Minibinder design against aspartate 1-decarboxylase

The target was aspartate 1-decarboxylase from the Parcubacteria group.

Target sequence: MLLETCLAKIHRATVTGADLDYVGSVTIDGLLIDAAGLLPGQSVLVNSLANGISWKTYIVRGEEGKGEIILNGPPAHHFKKGDMVIILAYVLVSEEEAKKMTHPKTVFVDGKNHITEVKKEWRPE

Starting minibinder sequence: GKIILVIYIVVKKKKGDKLAVYPLDPNKDNFAKFYTDIKEEDIKEGGELIAKDGDRKLKADVIKIKSKDDNVIVIKAEVDEDDLN

Co-folded model of the target and the binder:
Amino acid sequence: MLLETCLAKIHRATVTGADLDYVGSVTIDGLLIDAAGLLPGQSVLVNSLANGISWKTYIVRGEEGKGEIILNGPPAHHFKKGDMVIILAYVLVSEEEAKKMTHPKTVFVDGKNHITEVKKEWRPE
Amino acid sequence: GKIILVIYIVVKKKKGDKLAVYPLDPNKDNFAKFYTDIKEEDIKEGGELIAKDGDRKLKADVIKIKSKDDNVIVIKAEVDEDDLN
Repeated sequence: MLLETCLAKIHRATVTGADLDYVGSVTIDGLLIDAAGLLPGQSVLVNSLANGISWKTYIVRGEEGKGEIILNGPPAHHFKKGDMVIILAYVLVSEEEAKKMTHPKTVFVDGKNHITEVKKEWRPE
Repeated sequence: GKIILVIYIVVKKKKGDKLAVYPLDPNKDNFAKFYTDIKEEDIKEGGELIAKDGDRKLKADVIKIKSKDDNVIVIKAEVDEDDLN
């Protein structure tokens, strides 16, 4: 049996653009992807704190360090530059693998989407 | 006079034994990318991190290691502003 398990999140990042003319995806700064332990093409859930929309899409790797988070294609109708989002990545793992996973990795960023800290915790402390 | 900045720096493994060094300048939309031969285990609070990008050199005085895991090290450090230009 496989369990859908939260692997990582990018917490309270800022959308830097929305482009209707591109194929549906989310462009994410490569440094954020690497810090979160994610790969291009991997599915993510983009949750808007501005309007409550939750959008499933896949990662396109952006230039490292530019802080870009760009919603391409149809999600550009629901996300705007300046919107705050939480990006979640889930994986399917065996129960044995899930028991070895303690906490999702969380990448914390500032207002320019520059990394300030990376934590693995599920308890408030 | 020189301007000393306190910034966050992200360090990640890149090629072979080299580490990629990303100084995150809060005053710029873009930043330089450097590489260091210093080993991950030798990056310590109170120590010095020297990295290069061609002829450009970054000298960072490590104040605090904010976090460290398998993917990245996040460091708070002092740097000369001129090293970022």

All structures and effects described here are predictions from a structural model, plausible but untested by experiment.

Trial 1 introduced F31Y and N85Q, and predicted affinity stayed about the same. The binder's loop residue F31 had rested against target E64 and G65. Tyrosine packed against target L31, G65 and H114 and hydrogen bonded to the backbones of G65 and I115. However, binder N71 lost its bond to the target A35 backbone, which may have offset this. Position 85 made no lasting contact, and neither mutation was kept.

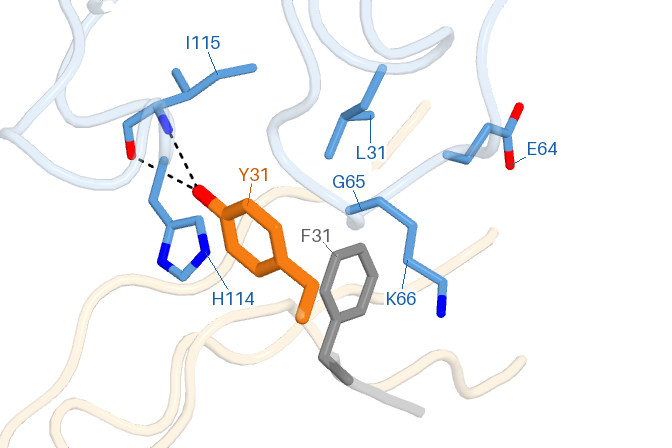
F31Y near target L31, G65, H114 and I115, with the old side chain gray, the new one orange and target residues blue. Here and below, any dashes link polar atoms that lie close in one sampled model; a bond that most other predictions lack is treated as absent in the text.

Trial 2 combined Y22K with V72A, and predicted affinity decreased sharply. Binder Y22 had lain against target L31 and E64, hydrogen bonding to E64, while V72 touched target A35. The variant could not be placed reliably. Both mutations removed nonpolar surface from strand positions, a likely cause.

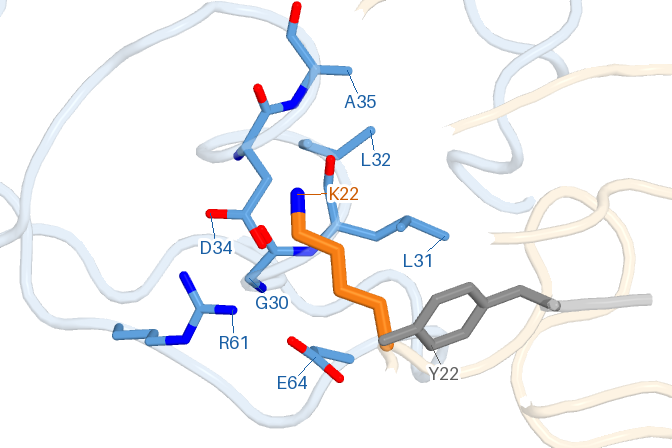
Y22K overlaid on the parent pose, near target L31, D34, R61 and E64.

In trial 3, V72W and V74S caused a large decrease in predicted affinity, leaving the binding mode uncertain. Tryptophan may have been too bulky beside target A35, and serine too small and polar to replace the packing of V74 against target I115, T116 and E117.

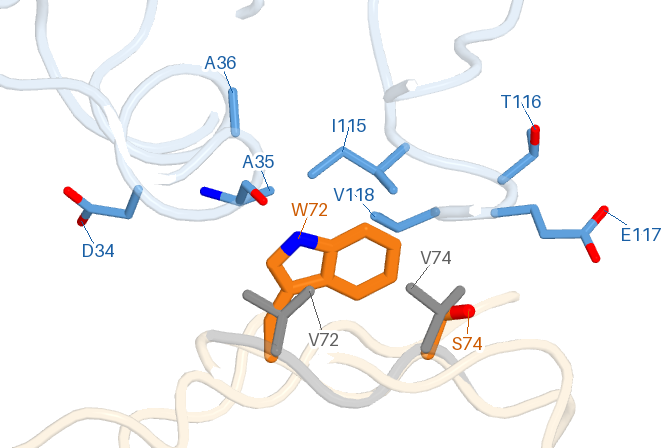
V72W and V74S overlaid on the parent pose, near target A35 and I115 to V118.

With K33Q and K66Y in trial 4, predicted affinity fell steeply and no dependable pose emerged. Glutamine could not keep the salt bridge from binder K33 to target E64. Binder K66 had only grazed target T116 and E117, so its contacts offered little explanation.

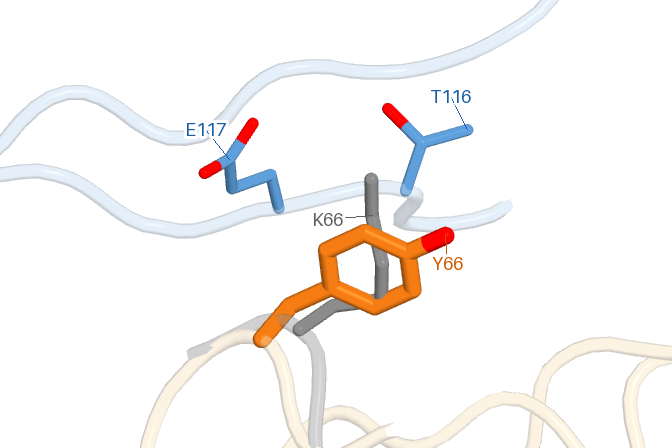
K66Y overlaid on the parent pose, beside target T116 and E117.

Trial 5 paired L24E with F31L and increased predicted affinity. Binder L24 had packed against target H114 and I115, whereas glutamate gave up that packing and sat near the like-charged target D110. The new leucine at 31 touched target G65 and H114 and formed a backbone hydrogen bond with G65. Binder K28 replaced P26 in bonding to target K112, D29 bonded to target H114, and N30 met target K66. The gain probably came from this resettling of the loop, and both mutations entered the parent sequence.

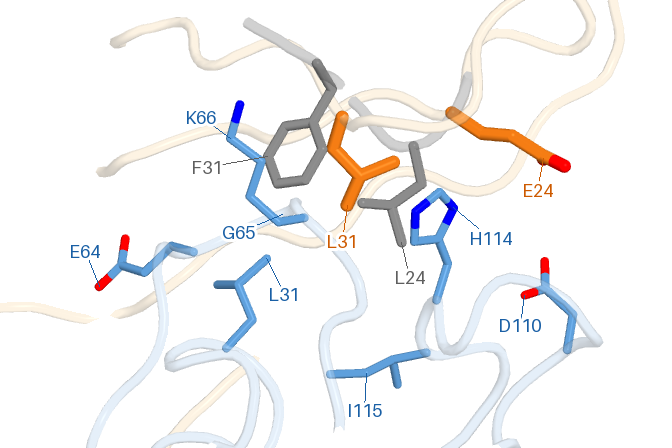
F31L and L24E near target G65, D110, H114 and I115.

Trial 6 tested L31N and N71H. Predicted affinity decreased greatly, and the complex was poorly defined. Asparagine put a polar group where leucine had packed against target G65 and H114, while histidine replaced a residue that touched target A35 and bonded to its backbone. Either could have been responsible.

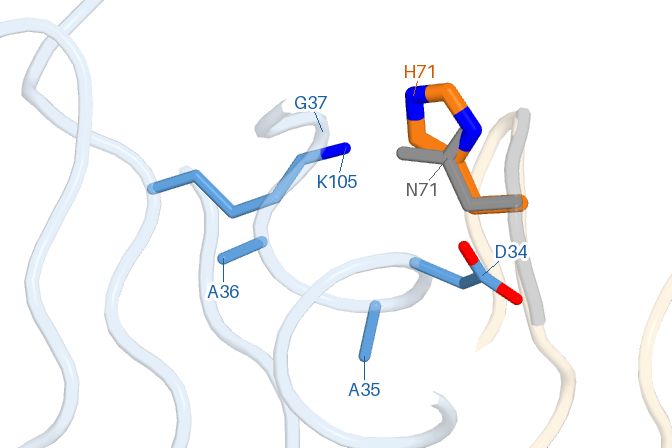
N71H near target D34, A35 and K105.

Y8G and K12P, in trial 7, also lowered predicted affinity sharply. Binder Y8 had packed against target T116, and K12 had formed salt bridges with target D34 and E64. Besides removing those side chains, glycine and proline both tend to destabilize strands, which may explain why no reliable pose was found.

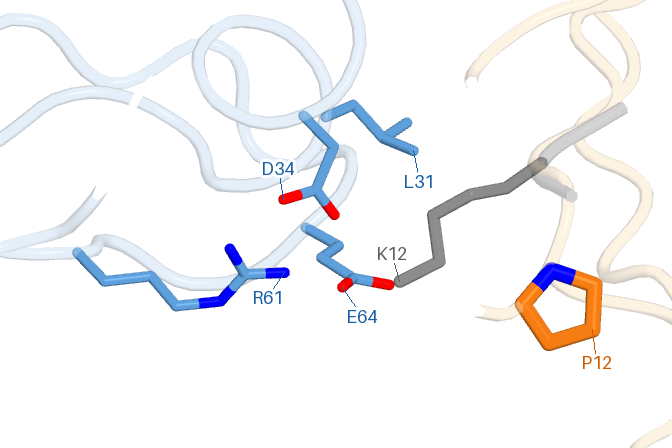
K12P overlaid on the parent pose, near target L31, D34, R61 and E64.

Trial 8 brought Y8F and K33D and a large drop in predicted affinity, with no trustworthy placement. Aspartate put a negative charge where lysine had paired with target E64, inviting repulsion. Phenylalanine kept the ring that had touched target T116, but the missing hydroxyl could also have mattered.

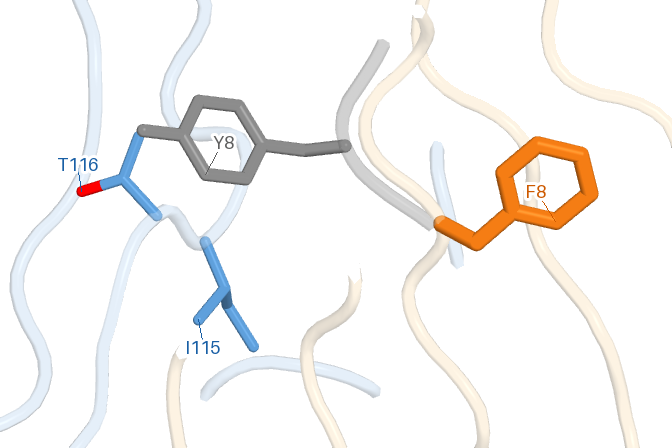
Y8F overlaid on the parent pose, beside target I115 and T116.

Predicted affinity was essentially unchanged by K28Y and N30E in trial 9. Tyrosine lost the backbone bond to target K112 and merely brushed it, but binder D29 now packed there, perhaps compensating. Glutamate touched target K66 as asparagine had. The parent sequence was retained.

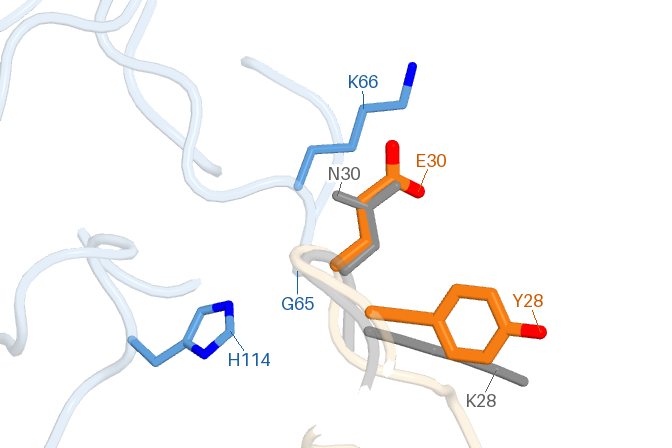
N30E and K28Y near target G65, K66 and H114.

Trial 10 made L31F and K66R, and predicted affinity decreased. Phenylalanine kept the leucine's contacts and added packing against target L31, while arginine gained a salt bridge to target E117. These apparently favorable contacts did not explain the loss.

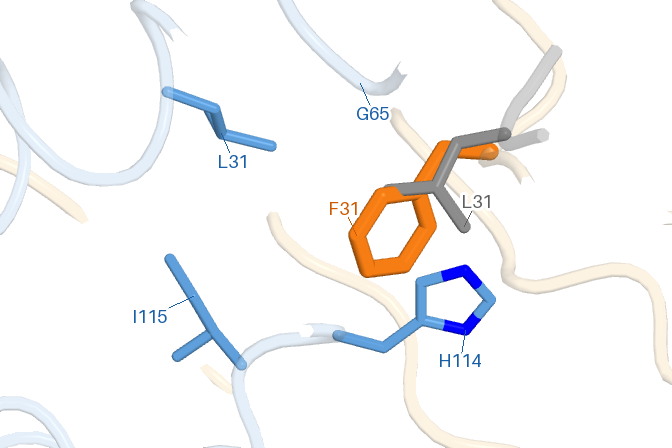
Binder L31F near target L31, G65, H114 and I115.

After A20V and L31Y in trial 11, predicted affinity increased. Binder position 20, in a strand, made no steady contact before or after. Tyrosine kept the leucine's contacts, reached target L31 and hydrogen bonded to the target I115 backbone, which a phenylalanine side chain cannot do. Binder E24 now packed against and bonded to target H114, while the salt bridge from K33 to target E64 disappeared. Tyrosine had brought no gain in trial 1, so any benefit may have depended on E24 or V20. Both mutations were carried forward.

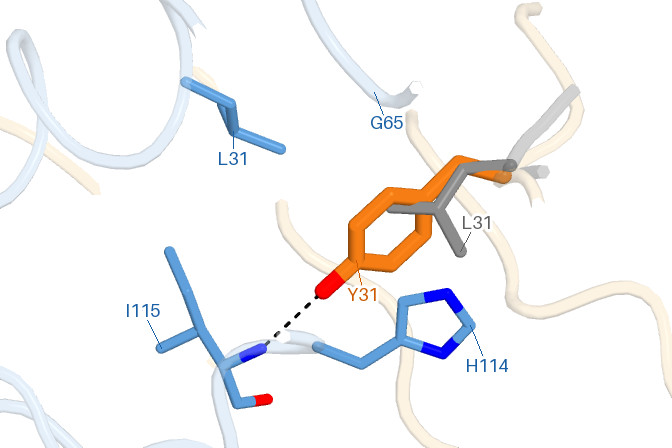
Binder L31Y near target L31, G65, H114 and I115.

Trial 12, with I9T and V10I, decreased predicted affinity severely and left the pose unresolved. Binder V10 had fitted against target L31 and I115, where isoleucine may have been crowded. I9 had no steady target contact, but a polar replacement could have disturbed the binder's fold.

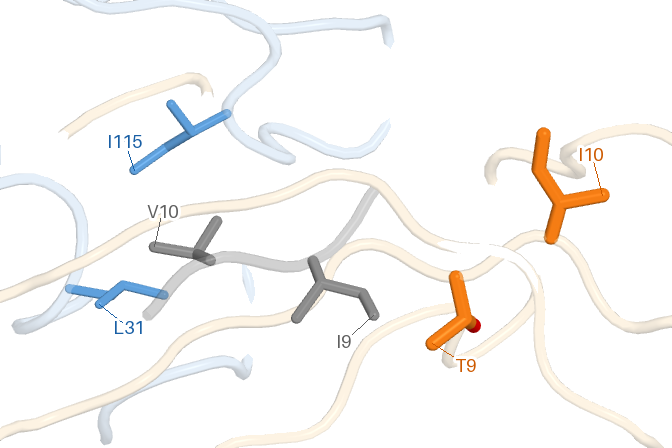
V10I and I9T overlaid on the parent pose, near target L31 and I115.

P23S and N30K increased predicted affinity in trial 13. Lysine packed against target K66 as asparagine had, and position 23 remained without a steady contact. Binder Y22 gained packing against target G65, so removing the neighboring proline may have let the strand settle closer. Both mutations joined the parent sequence.

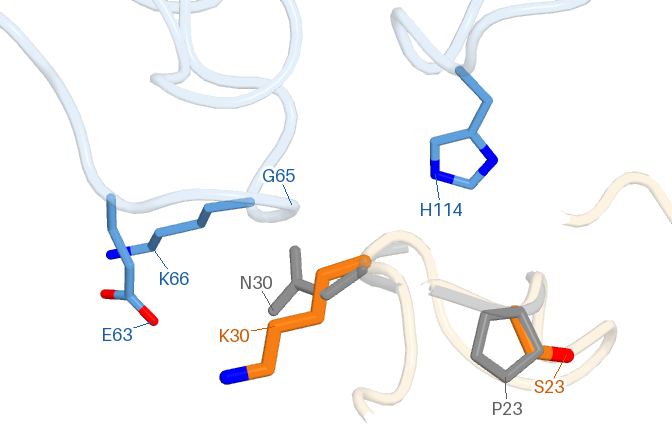
N30K and P23S near target E63, G65, K66 and H114.

Trial 14 combined Y8F and Y22L, and predicted affinity dropped greatly, with no convincing pose. Leucine lacked both the ring that had covered target L31, E64 and G65 and the hydroxyl for bonding to E64. Y8F had also been part of the large decrease in trial 8, so the loss could not be assigned to position 22 alone.

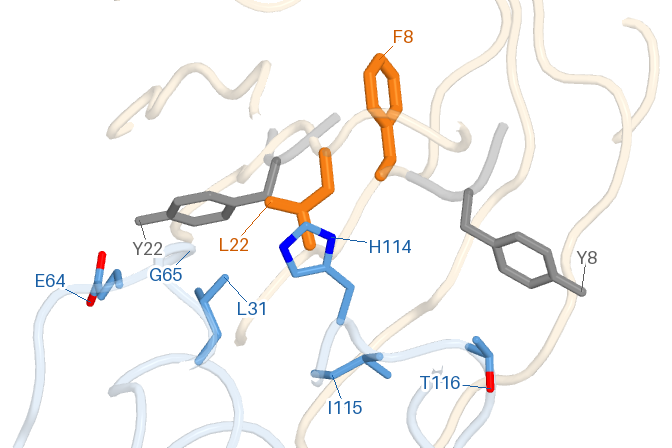
Y22L and Y8F near target L31, E64, G65 and T116.

In trial 15, K18L and D53E decreased predicted affinity. Neither binder position had held a steady contact, and only the new leucine gained one, against target E64. Meanwhile binder E24 and D29 both lost their hold on target H114, which probably outweighed placing a nonpolar group beside an acid.

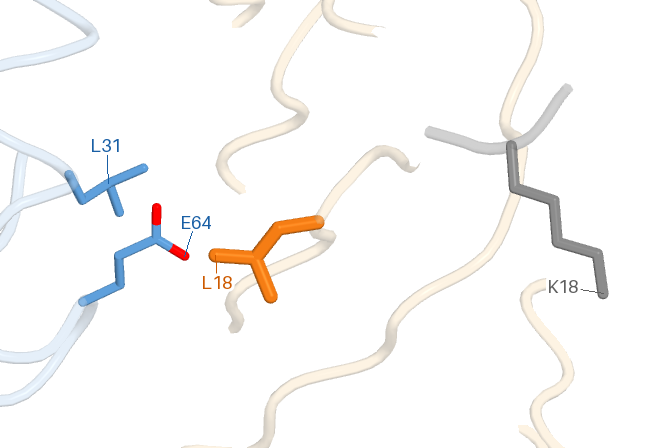
K18L near target L31 and E64, with the parent binder overlaid on the new pose.

Trial 16 paired I9T with D53E and produced a large decrease in predicted affinity. Neither position touched the target steadily, yet the pose shifted. Binder K18 gained a salt bridge to target E64, but Y8, V10 and K12 lost packing against target T116, I115 and L31, respectively. I9T was shared with trial 12, suggesting that the isoleucine supported this contact strand from within the binder.

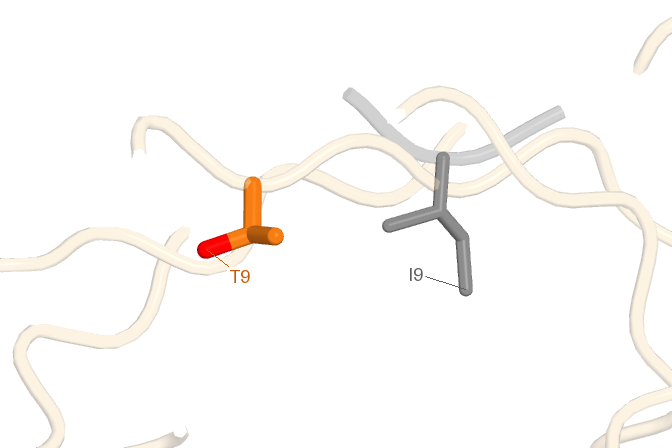
I9T, with the parent binder overlaid on the new pose and no target residue close enough to draw.

I3L and D61E left predicted affinity about level in trial 17. Both were conservative mutations at positions without steady target contacts. Binder N71 gained a hydrogen bond to the target D34 backbone, to no clear benefit, and neither mutation was kept.

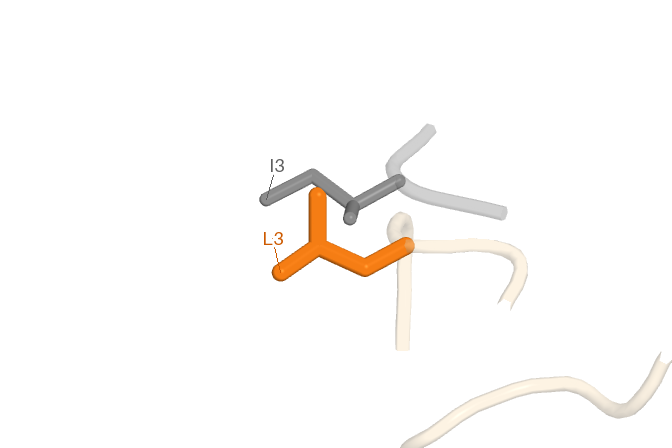
I3L, with no target residue close enough to draw.

The best design carried A20V, P23S, L24E, N30K and F31Y. Its predicted affinity was far higher than at the start, and its interface was modelled with confidence.

Final sequence: GKIILVIYIVVKKKKGDKLVVYSEDPNKDKYAKFYTDIKEEDIKEGGELIAKDGDRKLKADVIKIKSKDDNVIVIKAEVDEDDLN

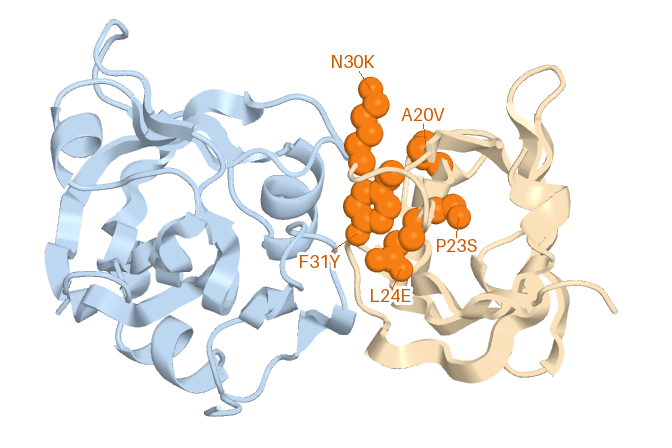
The final complex, with the target pale blue, the binder pale orange and the mutated side chains as orange spheres.

Because mutations came in pairs, the preferences at single positions remained inferences. The predictions favored keeping compact nonpolar side chains on the binder's strands, with V10 against target L31 and I115, V72 against A35, and V74 against I115 to E117. They also favored Y8 against target T116, Y22 both packing and hydrogen bonding at target E64, and a positive K12 facing target D34 and E64. Binder S67 bonding to the target V118 backbone and D69 pairing with target K105 persisted but were never varied.

In the loop, the predictions favored Y31, with its ring against target L31, G65 and H114 and a hydrogen bond to the I115 backbone, together with E24 and D29 bonding to target H114. Position 30 accepted either charge. They disfavored variants that replaced Y8 or Y22, resized V10, V72 or V74, put glycine or proline in the first strand, removed the positive charge at 33, or placed a small polar residue at 31 or at the supporting position 9.